Minibinder mutants against an Oxalobacteraceae glyoxalase superfamily protein

The target is a glyoxalase/bleomycin resistance protein/dioxygenase superfamily protein from Oxalobacteraceae, possibly a single domain of it.

Target sequence: MHAWLKPAIPKLASLNIERSVVFFEHLGFERVLVEPTVAMVSRGPVDIHFWLTSDASVPRATGCRVNVDDIEALYQEYLALDVVHPDDLLGDKAWGKREFSILDIDGNVLTFAAAIPAAA

Starting binder: MTSAELLKWLAEKGRDEEVFKRLKRALAEGGVDEEKIKKARNRAQYYQLVLEALDEGKEEVVEKIRS

Here is the predicted structure of the unmutated complex.
Amino acid sequence: MHAWLKPAIPKLASLNIERSVVFFEHLGFERVLVEPTVAMVSRGPVDIHFWLTSDASVPRATGCRVNVDDIEALYQEYLALDVVHPDDLLGDKAWGKREFSILDIDGNVLTFAAAIPAAA
Amino acid sequence: MTSAELLKWLAEKGRDEEVFKRLKRALAEGGVDEEKIKKARNRAQYYQLVLEALDEGKEEVVEKIRS
Repeated sequence: MHAWLKPAIPKLASLNIERSVVFFEHLGFERVLVEPTVAMVSRGPVDIHFWLTSDASVPRATGCRVNVDDIEALYQEYLALDVVHPDDLLGDKAWGKREFSILDIDGNVLTFAAAIPAAA
Repeated sequence: MTSAELLKWLAEKGRDEEVFKRLKRALAEGGVDEEKIKKARNRAQYYQLVLEALDEGKEEVVEKIRS
């Protein structure tokens, strides 16, 4: 009998747990669990965990990738919030995915990716 | 006010162009590192600088933005 893996849950560093949760609520996530040093938020099937650090360099070096069904709609949503990473606007990338990134409030990079649609 | 409360206020009010102009002016006048200000290119990055200023005890920056 072999165990099947389920999707991973990113763990992102946070300089202030409640502040990270508030930021992700503006991104359309819901708080699941909030404690002094850890938190969990979710949007649809995507879960993200936060852990507290006092080292500001850590969140600036961490991040994750998230698969998206309707990336154009998500891009417009996050563009309207002015949170899109200025160096990674929506585009088709050399590795064959349509992507954009956001920066969270502590500097974590979240990259949203989707398949490039077949020719229109 | 807590850092999280300030972020909530910024996300709600910082879309107003007059508020955002006040925010940028307050950072420049409040002794925030000029190199960090030059690198900021969207509202979320500017909000990060404001939250850092609050955490450093620079409450006058926050007061100028909210006035």

All structures and binding outcomes here are computed predictions, not assay measurements.

Tyr47Phe is expected to weaken binding relative to the starting binder. The binder's helical Tyr47 only grazes target Ile105, and phenylalanine keeps no lasting contact. The missing hydroxyl may matter, but so faint a contact explains little. The starting binder remains the incumbent.

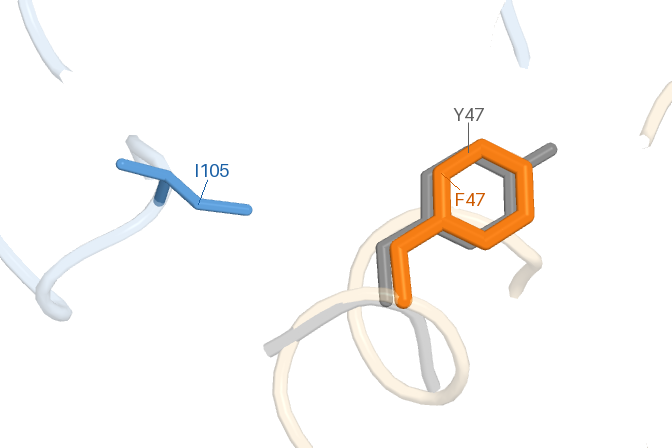
Tyr47Phe beside target Ile105, with the old side chain gray, the new one orange and target residues blue. These views use one predicted model apiece and draw its polar contacts as dashes; only those that persist from model to model count as bonds in the text.

For Ser3Thr together with Gln45Phe, the predicted change in binding is a large decrease. In the incumbent, Ser3 on the first helix hydrogen-bonds to target Arg19, and Gln45 on the fourth rests against target Leu103. The mutant cannot be placed reliably, and neither change can be singled out as the cause. Both are dropped.

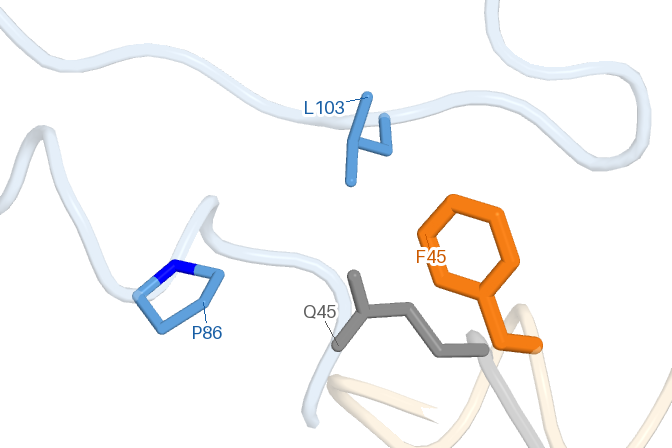
Gln45Phe near target Pro86 and Leu103.

Per the model, Gln45Ile alone probably impairs recognition severely. Glutamine's contact with target Leu103 gives way to an uncertain binding arrangement. Although leucine might seem to invite a hydrophobic partner, this position may need glutamine's flexibility or its polar amide. Gln45 stays.

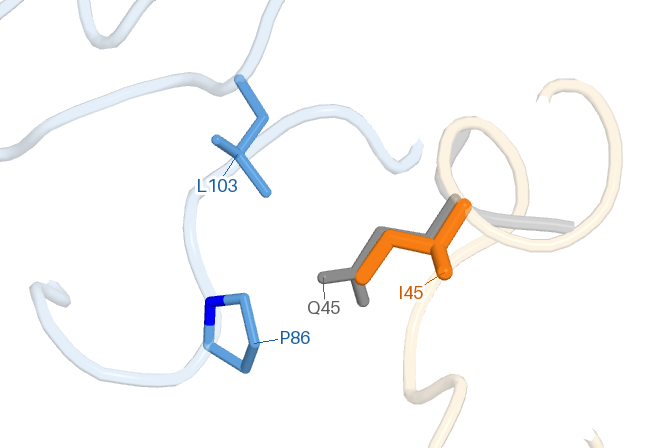
Gln45Ile near target Pro86 and Leu103.

With Gln48Arg in place, the binder is predicted to bind far better. Gln48, on the fourth helix, lies against target Ile105 and hydrogen-bonds to its backbone. Arginine keeps the packing but shows no such bond in this model, so the contacts do not explain the gain. A positive charge near the target's Asp104 and Asp106 could help, though no salt bridge appears. This mutant becomes the incumbent.

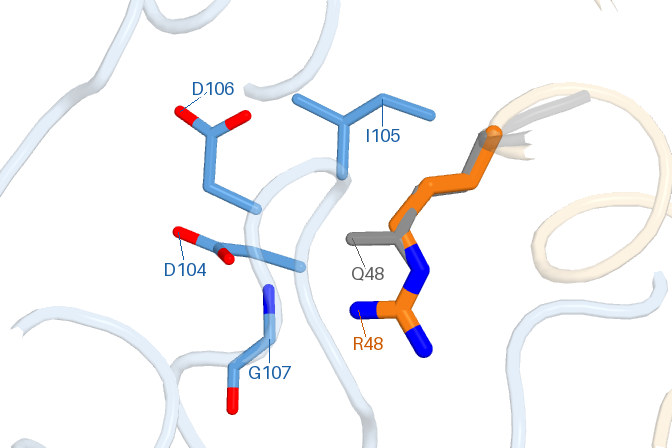
Gln48Arg beside target Asp104, Ile105, Asp106 and Gly107.

Leu7Tyr is expected to weaken binding greatly. Leu7, on the first helix, nestles among target Arg19, Val22, Phe23 and Ile105. Tyrosine trades Arg19 for target His26, and the binder's Ser3 and Ala4 also lose Arg19. Farther away, binder Arg41 reaches target Leu103, while binder Asn42 stops packing against target Asp82 and gains hydrogen bonds to the target backbone at Val83 and Leu103. The bulky ring may shift the helix off Arg19 at a cost these new contacts cannot repay. Leu7 is kept.

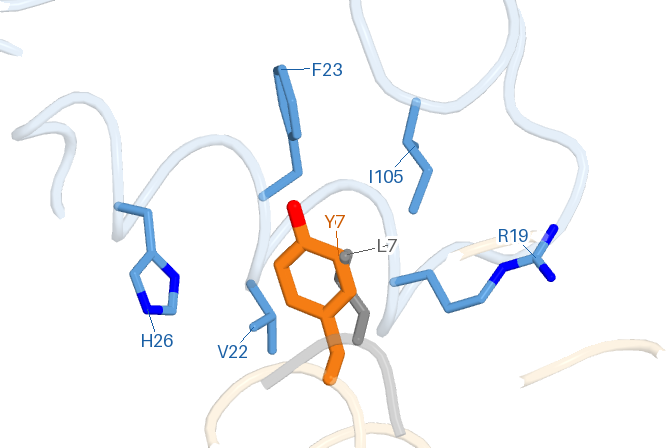
Leu7Tyr among target Arg19, Val22, Phe23, His26 and Ile105.

The computed effect of Ala4Leu is a steep drop in binding. Ala4, near the start of the first helix, sits against target Glu18 and Arg19, whereas the leucine mutant finds no dependable position. There may be too little room between the helices, and the incumbent stands.

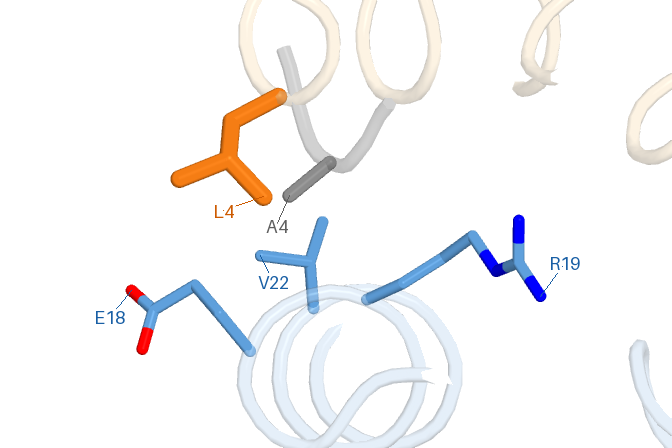
Ala4Leu facing target Glu18, Arg19 and Val22.

According to the model, Ala4Glu probably harms recognition badly. Glutamate could in principle pair with target Arg19, but it would also approach the like charge of target Glu18. Alanine's close fit is replaced by an unresolved interface, suggesting that size may be the problem shared with leucine. The change is discarded.

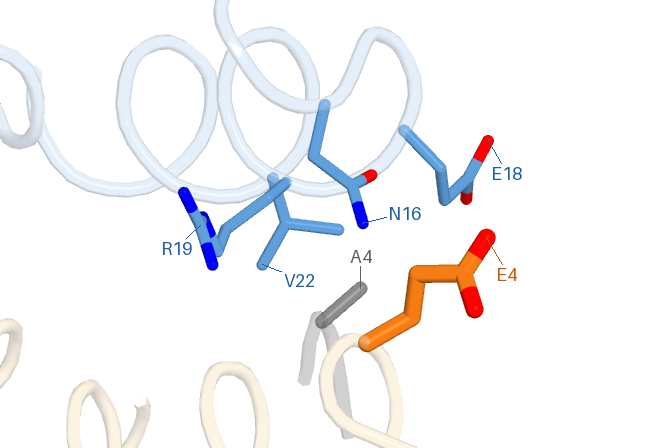
Ala4Glu near target Asn16, Glu18, Arg19 and Val22.

Carrying Arg43His, the binder is predicted to bind much worse. Arg43, at the start of the fourth helix, engages the target's loop residue Asp82 through packing, a backbone hydrogen bond and a salt bridge. The mutant has no trustworthy placement. Histidine is shorter and mostly uncharged at neutral pH, so it probably cannot sustain the salt bridge. Arg43 stays.

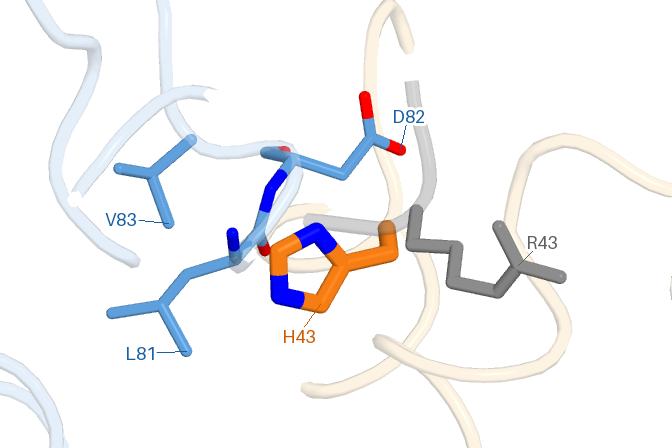
Arg43His beside target Leu81, Asp82 and Val83.

Ala4Met is expected to weaken binding sharply. Where alanine tucks against target Glu18 and Arg19, methionine leaves the model unsure of the complex. Even an unbranched, flexible, neutral side chain appears too large, so the incumbent is unchanged.

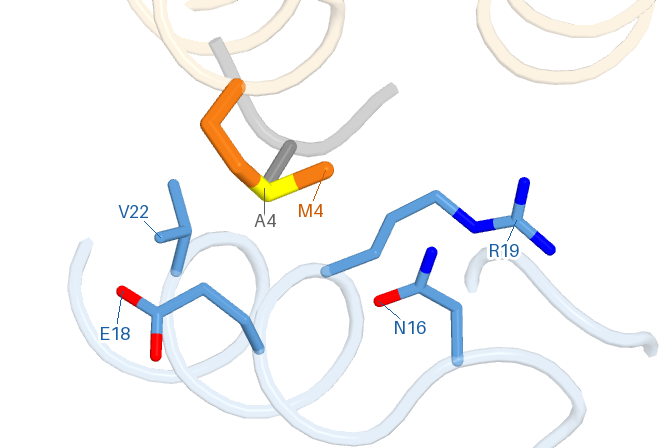
Ala4Met near target Asn16, Glu18, Arg19 and Val22.

For Ser3Ala, the prediction is a large decrease in binding. Removing the hydroxyl takes away serine's hydrogen bond to target Arg19, and no convincing complex emerges. That bond may help anchor the beginning of the first helix, and Ser3 is retained.

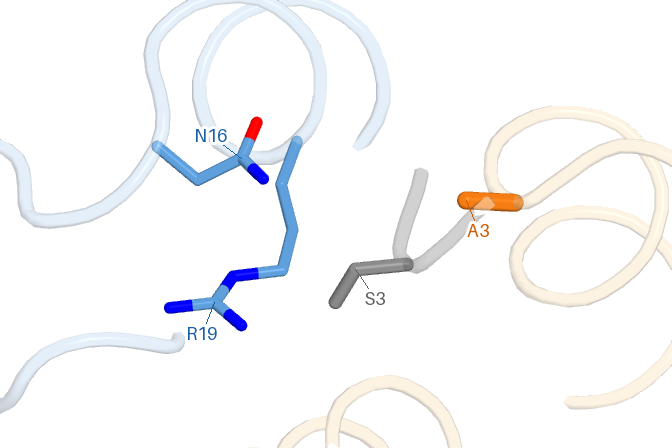
Ser3Ala near target Asn16 and Arg19.

The model suggests that Tyr47Glu greatly impairs recognition. Tyrosine merely brushes target Ile105, yet with glutamate the binder's placement becomes uncertain. Taken with the phenylalanine result, this hints that both ring and hydroxyl are useful, perhaps in supporting the binder's own fold. Tyr47 stays.

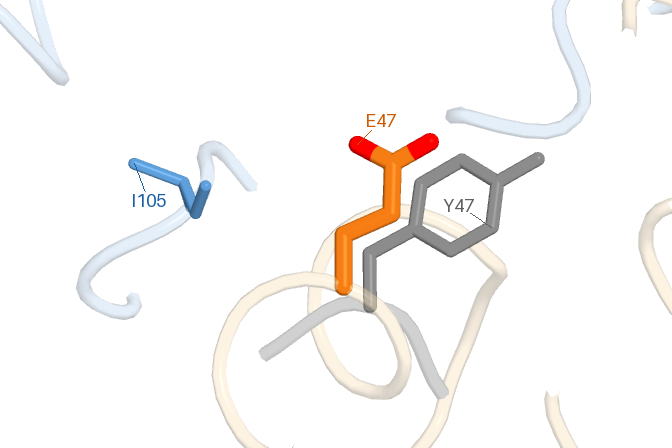
Tyr47Glu beside target Ile105.

With Gln45Glu, the binder plausibly binds worse, as modelled. In the current incumbent, Gln45 lightly touches target Pro86 and Leu103, and glutamate keeps only the touch on Pro86. The shape is nearly the same, so a negative charge may be unwelcome beside these nonpolar residues. The change is not kept.

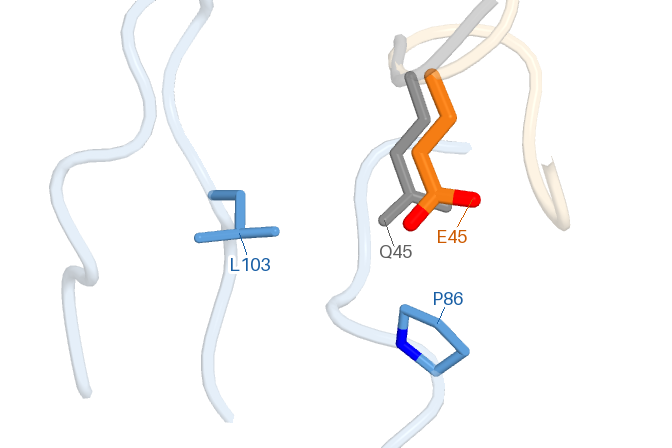
Gln45Glu near target Pro86 and Leu103.

Ala4Tyr is expected to weaken binding drastically. A large ring replaces the methyl group facing target Glu18 and Arg19, and the model cannot settle on a complex. Crowding would account for this and for the other replacements of Ala4. The incumbent holds.

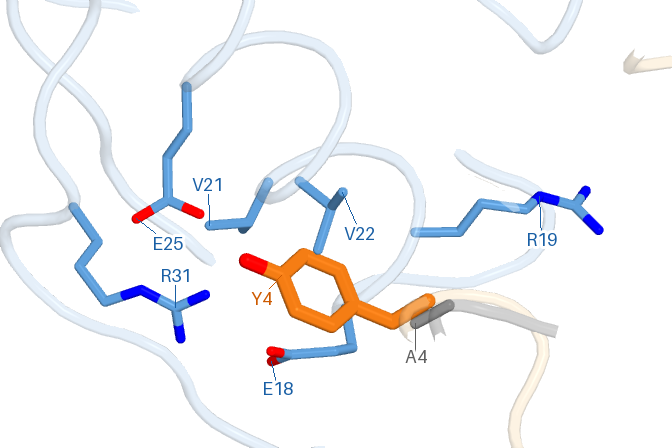
Ala4Tyr laid onto the incumbent's pose, with target Glu18, Arg19, Val21, Val22, Glu25 and Arg31.

The predicted change in binding for Arg15Gln is an increase. Arg15, in a binder loop, has no persistent partner on the target, whereas glutamine hydrogen-bonds to the backbone of target Leu81. Binder Arg43 also gains a backbone-to-backbone hydrogen bond with target Asp82. The shorter, neutral amide seems better matched to this stretch of backbone. The mutant becomes the incumbent, carrying Gln48Arg with it.

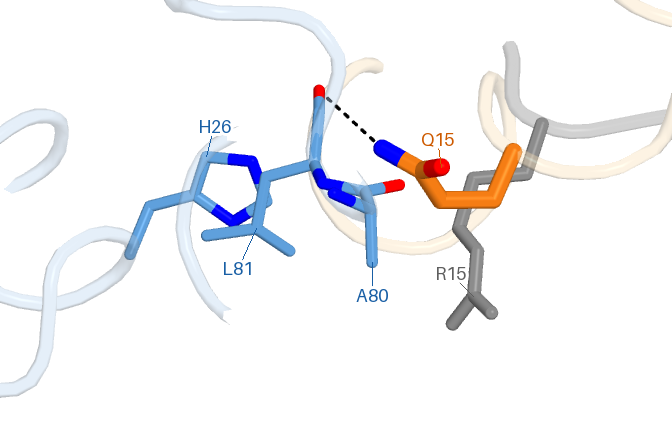
Arg15Gln near target His26, Ala80 and Leu81.

Per the model, Arg48Met probably causes a major loss of recognition. Arg48 lies against target Ile105, despite the like charge of target Arg60 nearby. Methionine would remove that repulsion and keep a long side chain, yet it yields no reliable complex. Since glutamine also supported an interface, a polar, hydrogen-bonding tip may be what this position needs. Arg48 is kept.

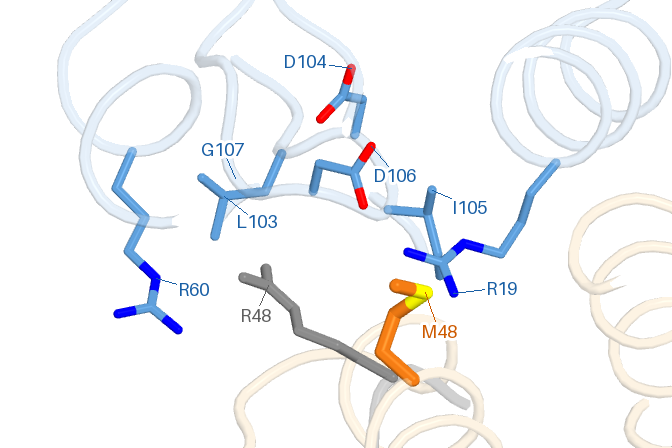
Arg48Met laid onto the incumbent's pose, with target Arg19, Arg60, Leu103, Asp104, Ile105, Asp106 and Gly107.

With Ala11Leu and Ala44Val together, the binder is predicted to bind better. On the first helix, Ala11 meets only target His26, while leucine also reaches target Val22 and Phe23. On the fourth, valine keeps Ala44's contacts with target Phe23 and Val83 and adds Ile105. Binder Lys8 and Gln45 now pack against target Val22 and Leu103 respectively, although Arg43 loses its recently gained backbone-to-backbone bond and Arg48 its packing against Ile105. Fuller hydrophobic packing is a likely explanation, but the credit cannot be divided between the changes. Both are carried forward.

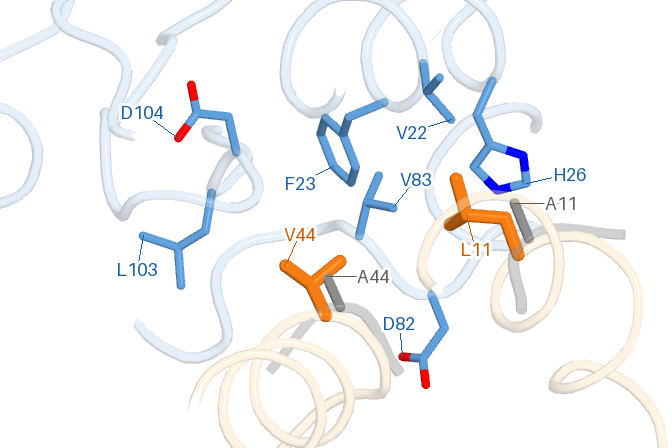
Ala11Leu and Ala44Val with target Val22, Phe23, His26, Asp82, Val83, Leu103 and Asp104.

The best design combines Ala11Leu, Arg15Gln, Ala44Val and Gln48Arg. It has a confidently modelled interface and is predicted to bind far better than the starting binder.

Final binder: MTSAELLKWLLEKGQDEEVFKRLKRALAEGGVDEEKIKKARNRVQYYRLVLEALDEGKEEVVEKIRS

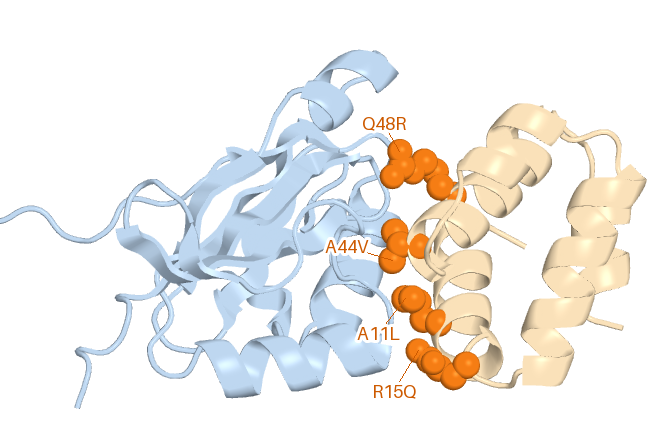
The final complex, with the target pale blue, the binder pale orange and the changed side chains as orange spheres.

The predictions favor a binder that covers the target's Val22, Phe23, Val83 and Ile105 with aliphatic side chains: leucine at 7 and, tested only as a pair, leucine at 11 with valine at 44. Around target Arg19 they favor a hydrogen-bonding serine at 3 and a small alanine at 4. The binder's Leu51 also packs there and its Asp55 forms a salt bridge, though neither was varied.

Along the target's loops, the predictions favor polar partners: glutamine at 15 for the Leu81 backbone, arginine at 43 for Asp82, and arginine at 48, which hydrogen-bonds to the Ile105 backbone in the final model. The binder's unchanged Arg41 pairs with target Asp87, and its Asn42 bonds to the target's Val84 backbone. Gln45 and Tyr47 are best left alone despite their modest contacts. The models disfavor extra bulk at 4, tyrosine at 7, hydrophobic or acidic replacements at 45, and loss of the hydroxyl at 3 or the arginines at 43 and 48.